Mutating a nanobody against L-malyl-CoA/beta-methylmalyl-CoA lyase

The target was L-malyl-CoA/beta-methylmalyl-CoA lyase (citE1) from Haloarcula marismortui.

Target sequence: MTRLCRTFQTAPAAIPNDNSAKFLVSGLTSKGFQAPDWLVPDIEDGTAPSMKDEAVDNIIEHIPDHADDFAGDILPRVEWAYDDANARERGIEQVTRLAEAVGEELDGFVFPKVGRLDDVRDAAGVIADAERDAGLPEGTLEMAIILETAPGRSDLREICQYATDSRLSGLVFGPVDYTAELGGRTLDGERPRWDGLLEALSNETSAADIVAIGGPFDQLFHERAGVTYYNAEGYADQVAYEATIGIDGSWSLHPKQTEQANRIHMPTVEEMERDLHKIESFNEAKREGTGAVVVDGQMVDEATYKNFANTVKTVRAIDETHPAQTEAYYDDDLLARARDVELIFG

Starting nanobody and first template, numbered sequentially along the chain: QVQLVESGGGMVQPGGSLRLSCAASGFTFSSYEMSWVRRAPGKGPEWVSTISSSGGSTSYADSVKGRFTISRDNAKNTLYLQMNSLKPEDTALYYCARGFEFYYKGTVRYAMDVWGQGTQVTVSS

Co-folded model of the target and the binder:
Amino acid sequence: MTRLCRTFQTAPAAIPNDNSAKFLVSGLTSKGFQAPDWLVPDIEDGTAPSMKDEAVDNIIEHIPDHADDFAGDILPRVEWAYDDANARERGIEQVTRLAEAVGEELDGFVFPKVGRLDDVRDAAGVIADAERDAGLPEGTLEMAIILETAPGRSDLREICQYATDSRLSGLVFGPVDYTAELGGRTLDGERPRWDGLLEALSNETSAADIVAIGGPFDQLFHERAGVTYYNAEGYADQVAYEATIGIDGSWSLHPKQTEQANRIHMPTVEEMERDLHKIESFNEAKREGTGAVVVDGQMVDEATYKNFANTVKTVRAIDETHPAQTEAYYDDDLLARARDVELIFG
Amino acid sequence: QVQLVESGGGMVQPGGSLRLSCAASGFTFSSYEMSWVRRAPGKGPEWVSTISSSGGSTSYADSVKGRFTISRDNAKNTLYLQMNSLKPEDTALYYCARGFEFYYKGTVRYAMDVWGQGTQVTVSS
Repeated sequence: MTRLCRTFQTAPAAIPNDNSAKFLVSGLTSKGFQAPDWLVPDIEDGTAPSMKDEAVDNIIEHIPDHADDFAGDILPRVEWAYDDANARERGIEQVTRLAEAVGEELDGFVFPKVGRLDDVRDAAGVIADAERDAGLPEGTLEMAIILETAPGRSDLREICQYATDSRLSGLVFGPVDYTAELGGRTLDGERPRWDGLLEALSNETSAADIVAIGGPFDQLFHERAGVTYYNAEGYADQVAYEATIGIDGSWSLHPKQTEQANRIHMPTVEEMERDLHKIESFNEAKREGTGAVVVDGQMVDEATYKNFANTVKTVRAIDETHPAQTEAYYDDDLLARARDVELIFG
Repeated sequence: QVQLVESGGGMVQPGGSLRLSCAASGFTFSSYEMSWVRRAPGKGPEWVSTISSSGGSTSYADSVKGRFTISRDNAKNTLYLQMNSLKPEDTALYYCARGFEFYYKGTVRYAMDVWGQGTQVTVSS
């Protein structure tokens, strides 16, 4: 079973601006298809070193004002690094402060730069201690990690196996830090694809029934003669590729990217009509005592039915969280069929 | 659907004036910074001017400062460019563009994501 996370949107929790919480609040208040499934208030790389305390303060100040109206999940990215005791100490303080002040409004935390499994267990322990100290029930706060170190990659299978009975619910790829740790280079005009890592990530997270999220797309703009314009095509290509190989969600750096990724991860109207028709035809045949039926030249039986059911399950998950999105994307009749159809096999 | 439609271009003598308009639809106009961009014959695009979402902050390319004035009417979803003291080098196709702010590599950046078909301005004697 895959948890809903079409979009993992990081937003700096503080910027050097009179309104330092500007992008945090923008993320919390985004509407329609700009509303992410996961909002990640970013204390870590998205916030300058001198502003980390202000970032925590902004989260504490603004989350309570917006959490009830925010449909998705809120998981701040705290400081952490498997090989940096000072970063770990600051991350522990950040989790502790946030759990105490706003732990009832948060859904979890994101830990960057994790190492081997023991480091992941340490991070989970930080959350557990913070829950206890804040008086929160055990397991209230989830954990996601960013897979962006050589030791983390080496333990990928073990980390995913650990997730099956722990608070770890998602793994996110961090290509920039990963490339740097391996000593790799980004040459002009070429970016590493990391296809082998993404395939492994999709496989191991699927085996553990947790979320896999792709890395950020940082070729945000085209510049020509003093004009800067948004690179929509580049982001769309990356998100489509991630969806093709079974990555569950995409990293977004801005509500504009979130809108693109949310839409690309929606089943299309054509896919929905096709799959609903096959489900409905099979259900009718089953009621008449037939175990299989040919629909549009394809045999529909229990094995193939489950493929069509996945489309409906995906739409239902989005509809439960963001009914405004499904109601805008699908016509009323099609959506009602998706909501109502019985899923005999799942 | 997001749409920007420019108008008000035409032929004018050097020293003359023109006022361009851009009608916006399909989005919340008052939430976006807006820009004018121009493309002279045989040249690439050139940024002309930008105005904040509220209209309280404006900026201009050096080549047009003091001669051009950008403005907006959020109640009418319309962007304007008043062009005075026109010169032959102002001859270009003028585009209205929508932008957004983004925080990237330690700074707030502005980028454009939608623009119209343009309106032709020709300054010749």

All structures were computed, and the binding outcomes drawn from them were predictions, not measurements.

The first design combined F102V, K105R, V108L and A111G in CDR3. Phe102 had touched target Leu220, Phe221, Leu253 and His254, while Lys105 had no steady partner. Val108 had met target Phe23, and Ala111 target Phe221 and Tyr229. The variant was predicted to perform better than the template and replaced it. Val102 kept target Leu220 and His254, Leu108 stayed on target Phe23, and Gly111 made little contact. Arg105 formed a salt bridge with target Asp45, and binder Phe100 reached target Phe221. Either gain might have helped, but no mutation was tested alone.

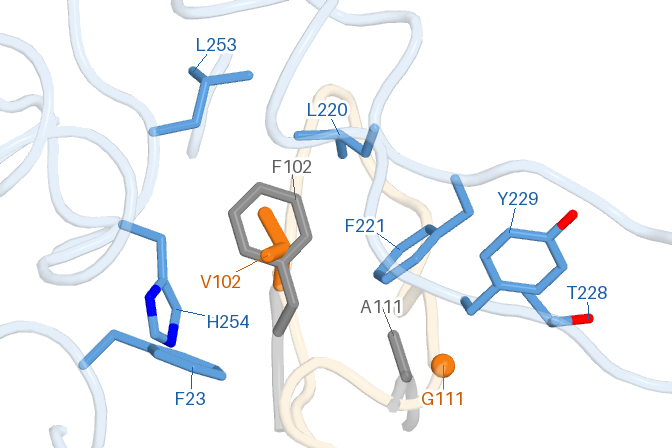
F102V and A111G near target Leu220, Phe221, Tyr229 and His254, with old side chains gray, new ones orange and target residues blue. Throughout, dashed lines are the polar contacts of just the one model drawn; some don't hold up in repeat predictions, and the text doesn't count them.

The next design introduced S53E in CDR2 with E101T and R109L in CDR3. Ser53 had lacked a steady contact, Glu101 had bonded with target Lys22 and His254, and Arg109 had rested on target Phe221. The computed effect was inconsequential, so the template stayed. Glu53 took over the salt bridge to target Lys22, Thr101 hydrogen-bonded to that lysine, and Leu109 kept target Phe221. Moving the negative charge between loops may have been an even trade.

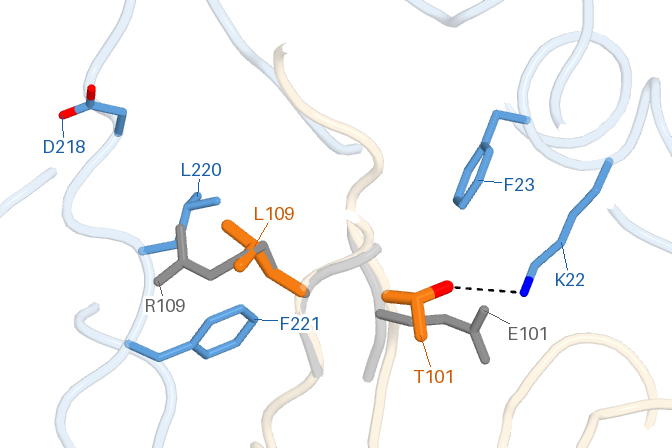
E101T and R109L near target Lys22, Phe23 and Phe221.

M112L changed a CDR3 methionine that had touched target Val227 and made backbone hydrogen bonds with target Thr228 and Tyr230. Engineered into the template, it tightened predicted binding and was kept. Leu112 retained the backbone bonds but left target Val227, which binder framework residue Val37 now touched. This small exchange did not clearly explain the gain.

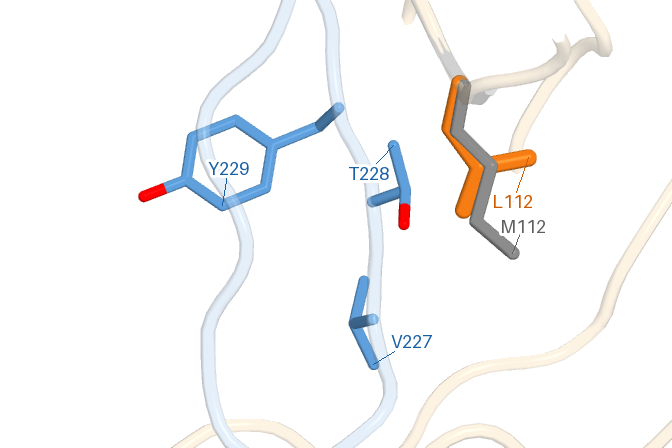
M112L beside target Val227, Thr228 and Tyr229.

L108I was then paired with L112M. Leu108 had leaned on target Phe23, and Leu112 had held the backbone bonds to the target strand. The modeled complex appeared less stable than the template, and both mutations were dropped. Met112 regained target Val227, but Ile108 had no steady contact and binder Trp115 lost target Tyr229. Isoleucine branches closer to the backbone and may have fitted position 108 poorly, although the methionine also undid the preceding gain.

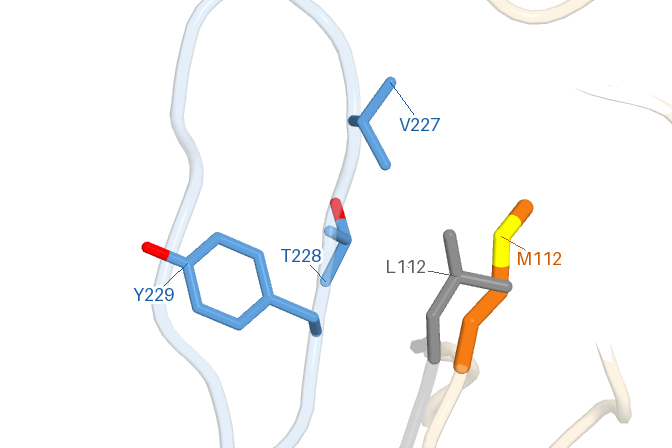
L112M beside target Val227, Thr228 and Tyr229.

Another design combined F100T, Y104L, R109W and L112I in CDR3. Phe100 had contacted target Phe221, Tyr230, His254 and Lys256, and Tyr104 target Asp218 and Leu253. Arg109 had met target Phe221, and Leu112 the target strand. Predicted performance was on par with the template, which was retained. Thr100 and Leu104 covered less surface, and Trp109 only grazed its partner. A hydrogen bond from Thr100 to target His254 and packing of Ile112 against target Tyr229 may have helped compensate.

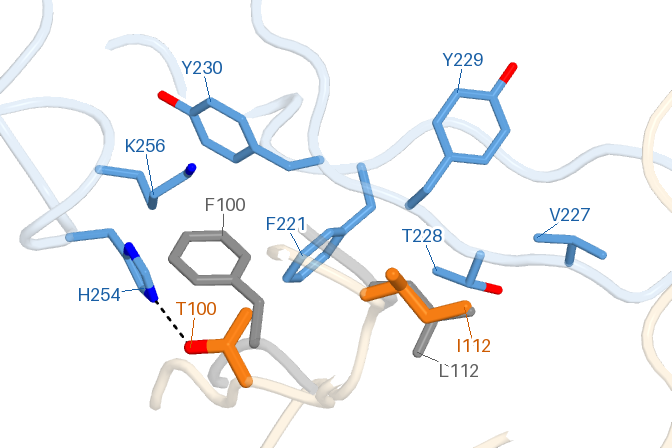
L112I and F100T near target Phe221, Tyr229, Tyr230 and His254.

S31Q in CDR1 came with T50Y and S53E in CDR2 and E101T and L108Y in CDR3. Ser31, Thr50 and Ser53 had lacked steady partners. Glu101 had engaged target Lys22, Phe23 and His254, and Leu108 had touched target Phe23. The computed verdict was slightly beneficial, and this design became the template. Gln31 hydrogen-bonded to target Thr29, as did binder Tyr32 to target Gln34. Glu53 paired with target Lys22, while Tyr50 stayed unengaged and Thr101 made only faint contact. Tyr108 lay against target Ile15 and Pro16 and bonded to the proline's backbone. Its ring and hydroxyl plausibly suited that loop, though the gain belonged to the whole set.

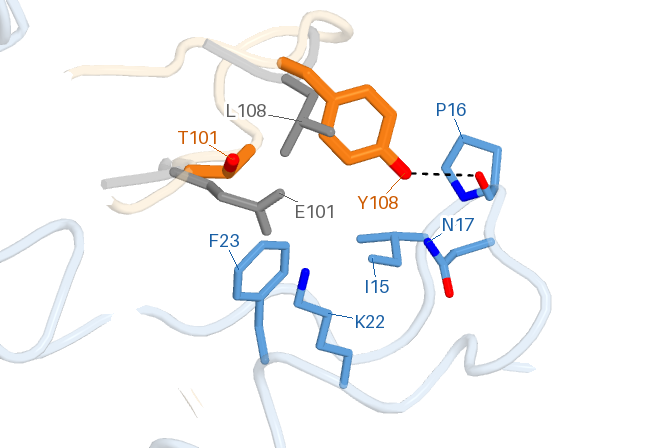
L108Y and E101T near target Ile15, Pro16, Lys22 and Phe23.

Y103L replaced a CDR3 ring that had nestled among target Pro12, Ile15, Pro16 and Phe23. The mutation probably loosened predicted binding and was set aside. Of these residues, Leu103 reached only Pro12, and binder Tyr108 lost its contact with target Ile15 and its hydrogen bond. Leucine seemed too small to span this hydrophobic patch.

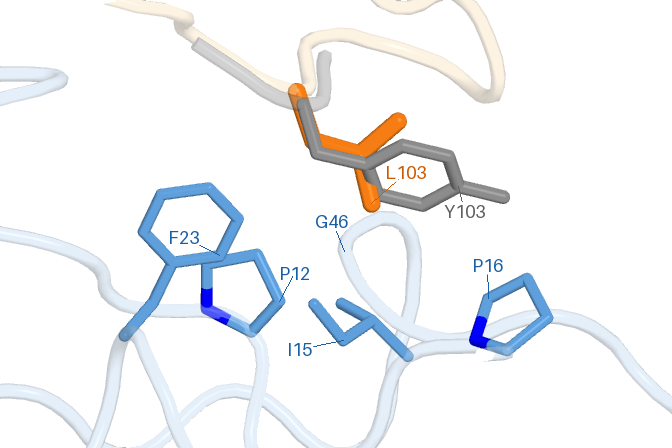
Y103L among target Pro12, Ile15, Pro16 and Phe23.

The framework mutations M11L and A75V were tried with L112M. Met11 and Ala75 had made no lasting target contact, while Leu112 had bonded to the target strand. The modeled complex appeared as stable as the template, so nothing was carried forward. Met112 kept the backbone bonds and added packing against target Val227 and Thr228, and both framework sites remained unengaged. Losses elsewhere, including the bond from binder Tyr32 to target Gln34, may have offset the added packing.

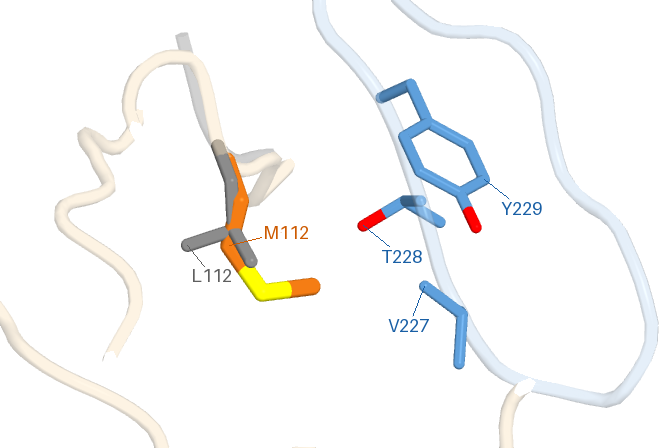
L112M with target Val227, Thr228 and Tyr229.

R105K was next combined with L112M. Arg105 had rested against target Val176, and Leu112 had bonded to target Thr228 and Tyr230. The variant was predicted to perform slightly better than the template and took its place. Lys105 formed a salt bridge with target Asp45, Met112 kept the backbone bonds, and binder Tyr110 added one to target Thr228. These polar contacts may have helped. Since leucine had earlier outperformed methionine, the preference at 112 may have depended on the surrounding sequence.

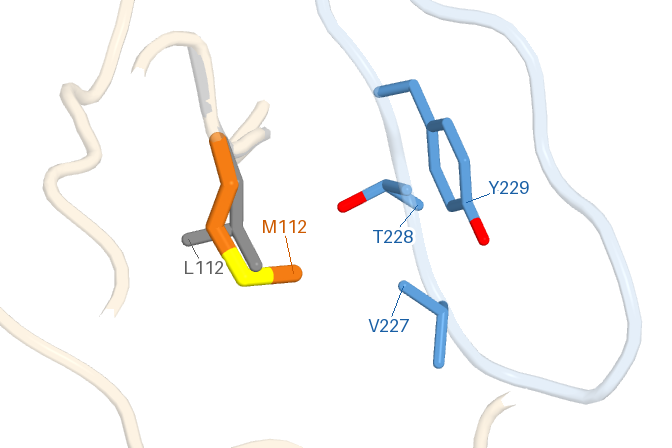
L112M next to target Val227, Thr228 and Tyr229.

Y32W in CDR1 was joined by L93V in the framework. Tyr32 had hydrogen-bonded to target Gln34, and Leu93 had no regular partner. The predicted effect was negligible, leaving the template unchanged. Trp32 lay against target Gln34, His254 and Lys256, apparently exchanging a hydrogen bond for broader packing of similar worth.

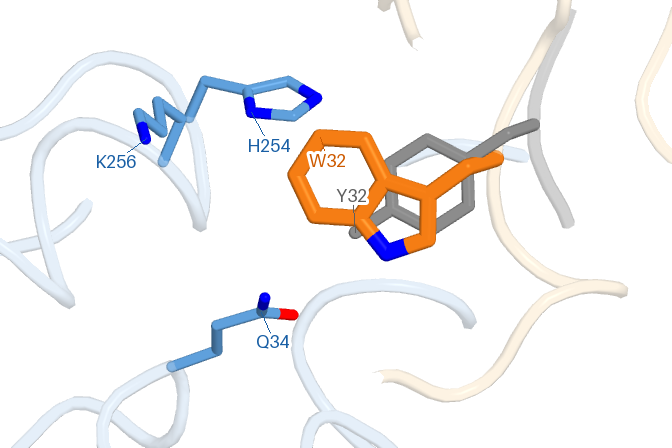
Y32W near target Gln34, His254 and Lys256.

E53W and F100I followed. Glu53 had formed a salt bridge with target Lys22, and Phe100 had sat among target Phe221, Tyr230, His254 and Lys256. Built into the template, the pair slightly tightened predicted binding and was kept. Trp53 lay against target Lys22, binder Gln31 gained a backbone hydrogen bond to that lysine, and Ile100 retained all the phenylalanine's partners. The smaller isoleucine may have fitted this aromatic site more comfortably, but its effect was not isolated.

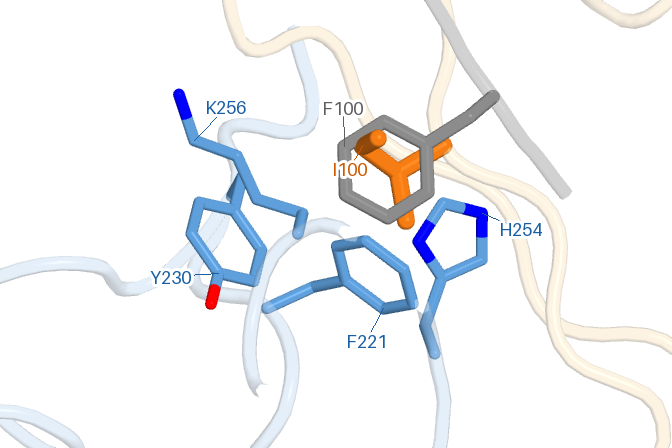
F100I among target Phe221, Tyr230, His254 and Lys256.

S71A was tested with I100F. Framework residue Ser71 had lacked steady target contact, and Ile100 had occupied the aromatic site. The modeled complex appeared less stable than the template, and the pair was discarded. Phe100 touched the same residues, but binder Gln31 and Tyr32 lost their bonds to target Lys22 and Gln34. The larger ring might have disturbed CDR1, though an indirect effect of Ala71 could not be excluded.

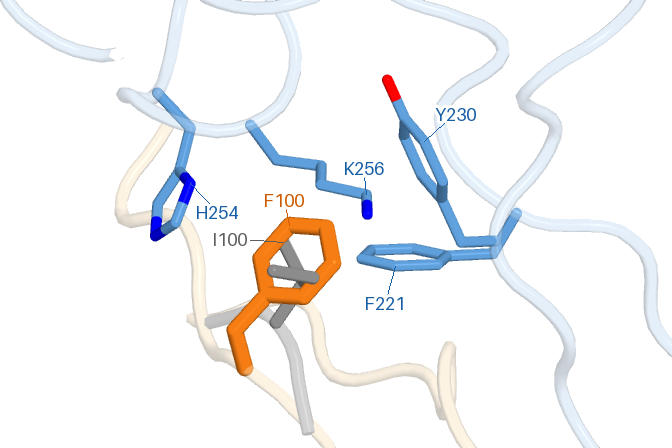
I100F among target Phe221, Tyr230, His254 and Lys256.

W53D put an acid where tryptophan had leaned on target Lys22. The variant's predicted performance matched the template's, and Trp53 stayed. Asp53 and binder Glu33 both formed salt bridges with the lysine. Because lysine has a charged tip on a hydrocarbon stem, charge pairing and packing may have served equally well.

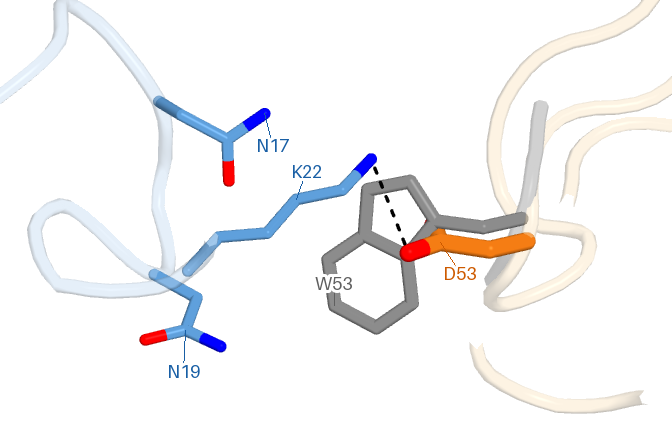
W53D near target Asn17, Asn19 and Lys22.

Y32W and I100F were then tried together. Tyr32 had bonded to target Gln34, and Ile100 had contacted target Phe221, Tyr230, His254 and Lys256. The computed verdict was neutral, and the template stood. Phe100 kept those partners, while Trp32 gave up the hydrogen bond and settled against target His254 and Lys256. Either this packing offset a cost of Phe100, or the phenylalanine itself cost little.

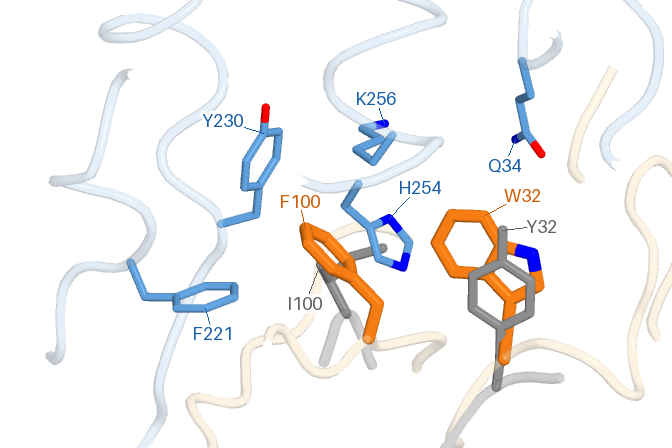
I100F and Y32W near target Gln34, Phe221, His254 and Lys256.

Q31R altered a residue that had touched target Ser26 and made a backbone hydrogen bond to target Lys22. The mutation preserved predicted binding and was not adopted. Arg31 kept that bond and added hydrogen bonds to target Thr29, but binder Tyr32 lost target Gln34 and binder Tyr108 lost target Ile15. The gains and losses seemed to cancel.

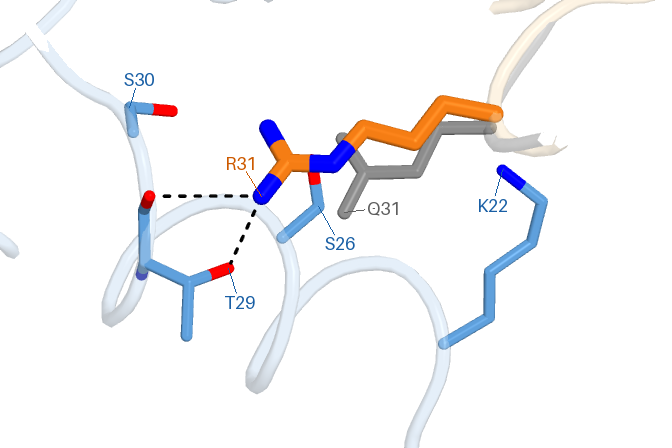
Q31R near target Lys22, Ser26 and Thr29.

The best design overall was the template established by E53W and F100I, and it was predicted to bind far better than the starting nanobody. It carried S31Q, T50Y, S53W, F100I, E101T, F102V, V108Y and A111G.

Final sequence: QVQLVESGGGMVQPGGSLRLSCAASGFTFSQYEMSWVRRAPGKGPEWVSYISWSGGSTSYADSVKGRFTISRDNAKNTLYLQMNSLKPEDTALYYCARGITVYYKGTYRYGMDVWGQGTQVTVSS

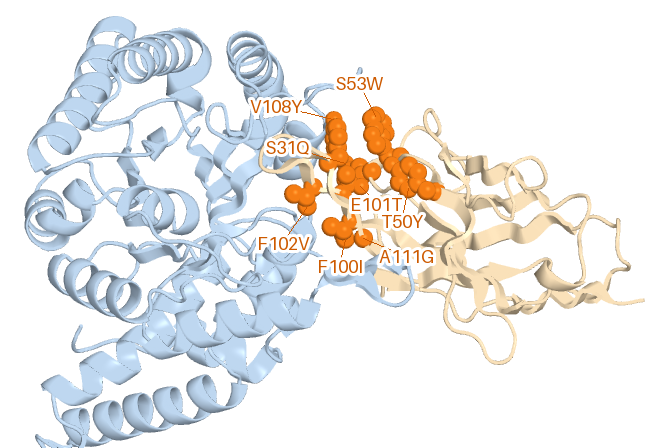
The whole final complex, with the target pale blue, the binder pale orange and side chains that differ from the start as orange spheres.

The predictions favored an interface carried mainly by CDR3. Tyrosines at binder positions 103 and 108 covered the target's hydrophobic patch around Ile15 and Pro16, while compact hydrophobic residues at 100 and 102 met target Leu220, Phe221 and His254. Position 112 paired its backbone with target Thr228 and Tyr230 and accepted methionine or leucine. Binder Asp113 supplied a salt bridge to target Lys256, and framework Trp115 covered target Val227 and Tyr229, though neither was varied. In the other loops, position 53 could meet target Lys22 with tryptophan or an acid, 31 accepted long polar side chains, and 32 accepted tyrosine or tryptophan. The predictions argued against Ile108 combined with Met112, against Phe100 combined with Ala71, and probably against shrinking Tyr103 to leucine.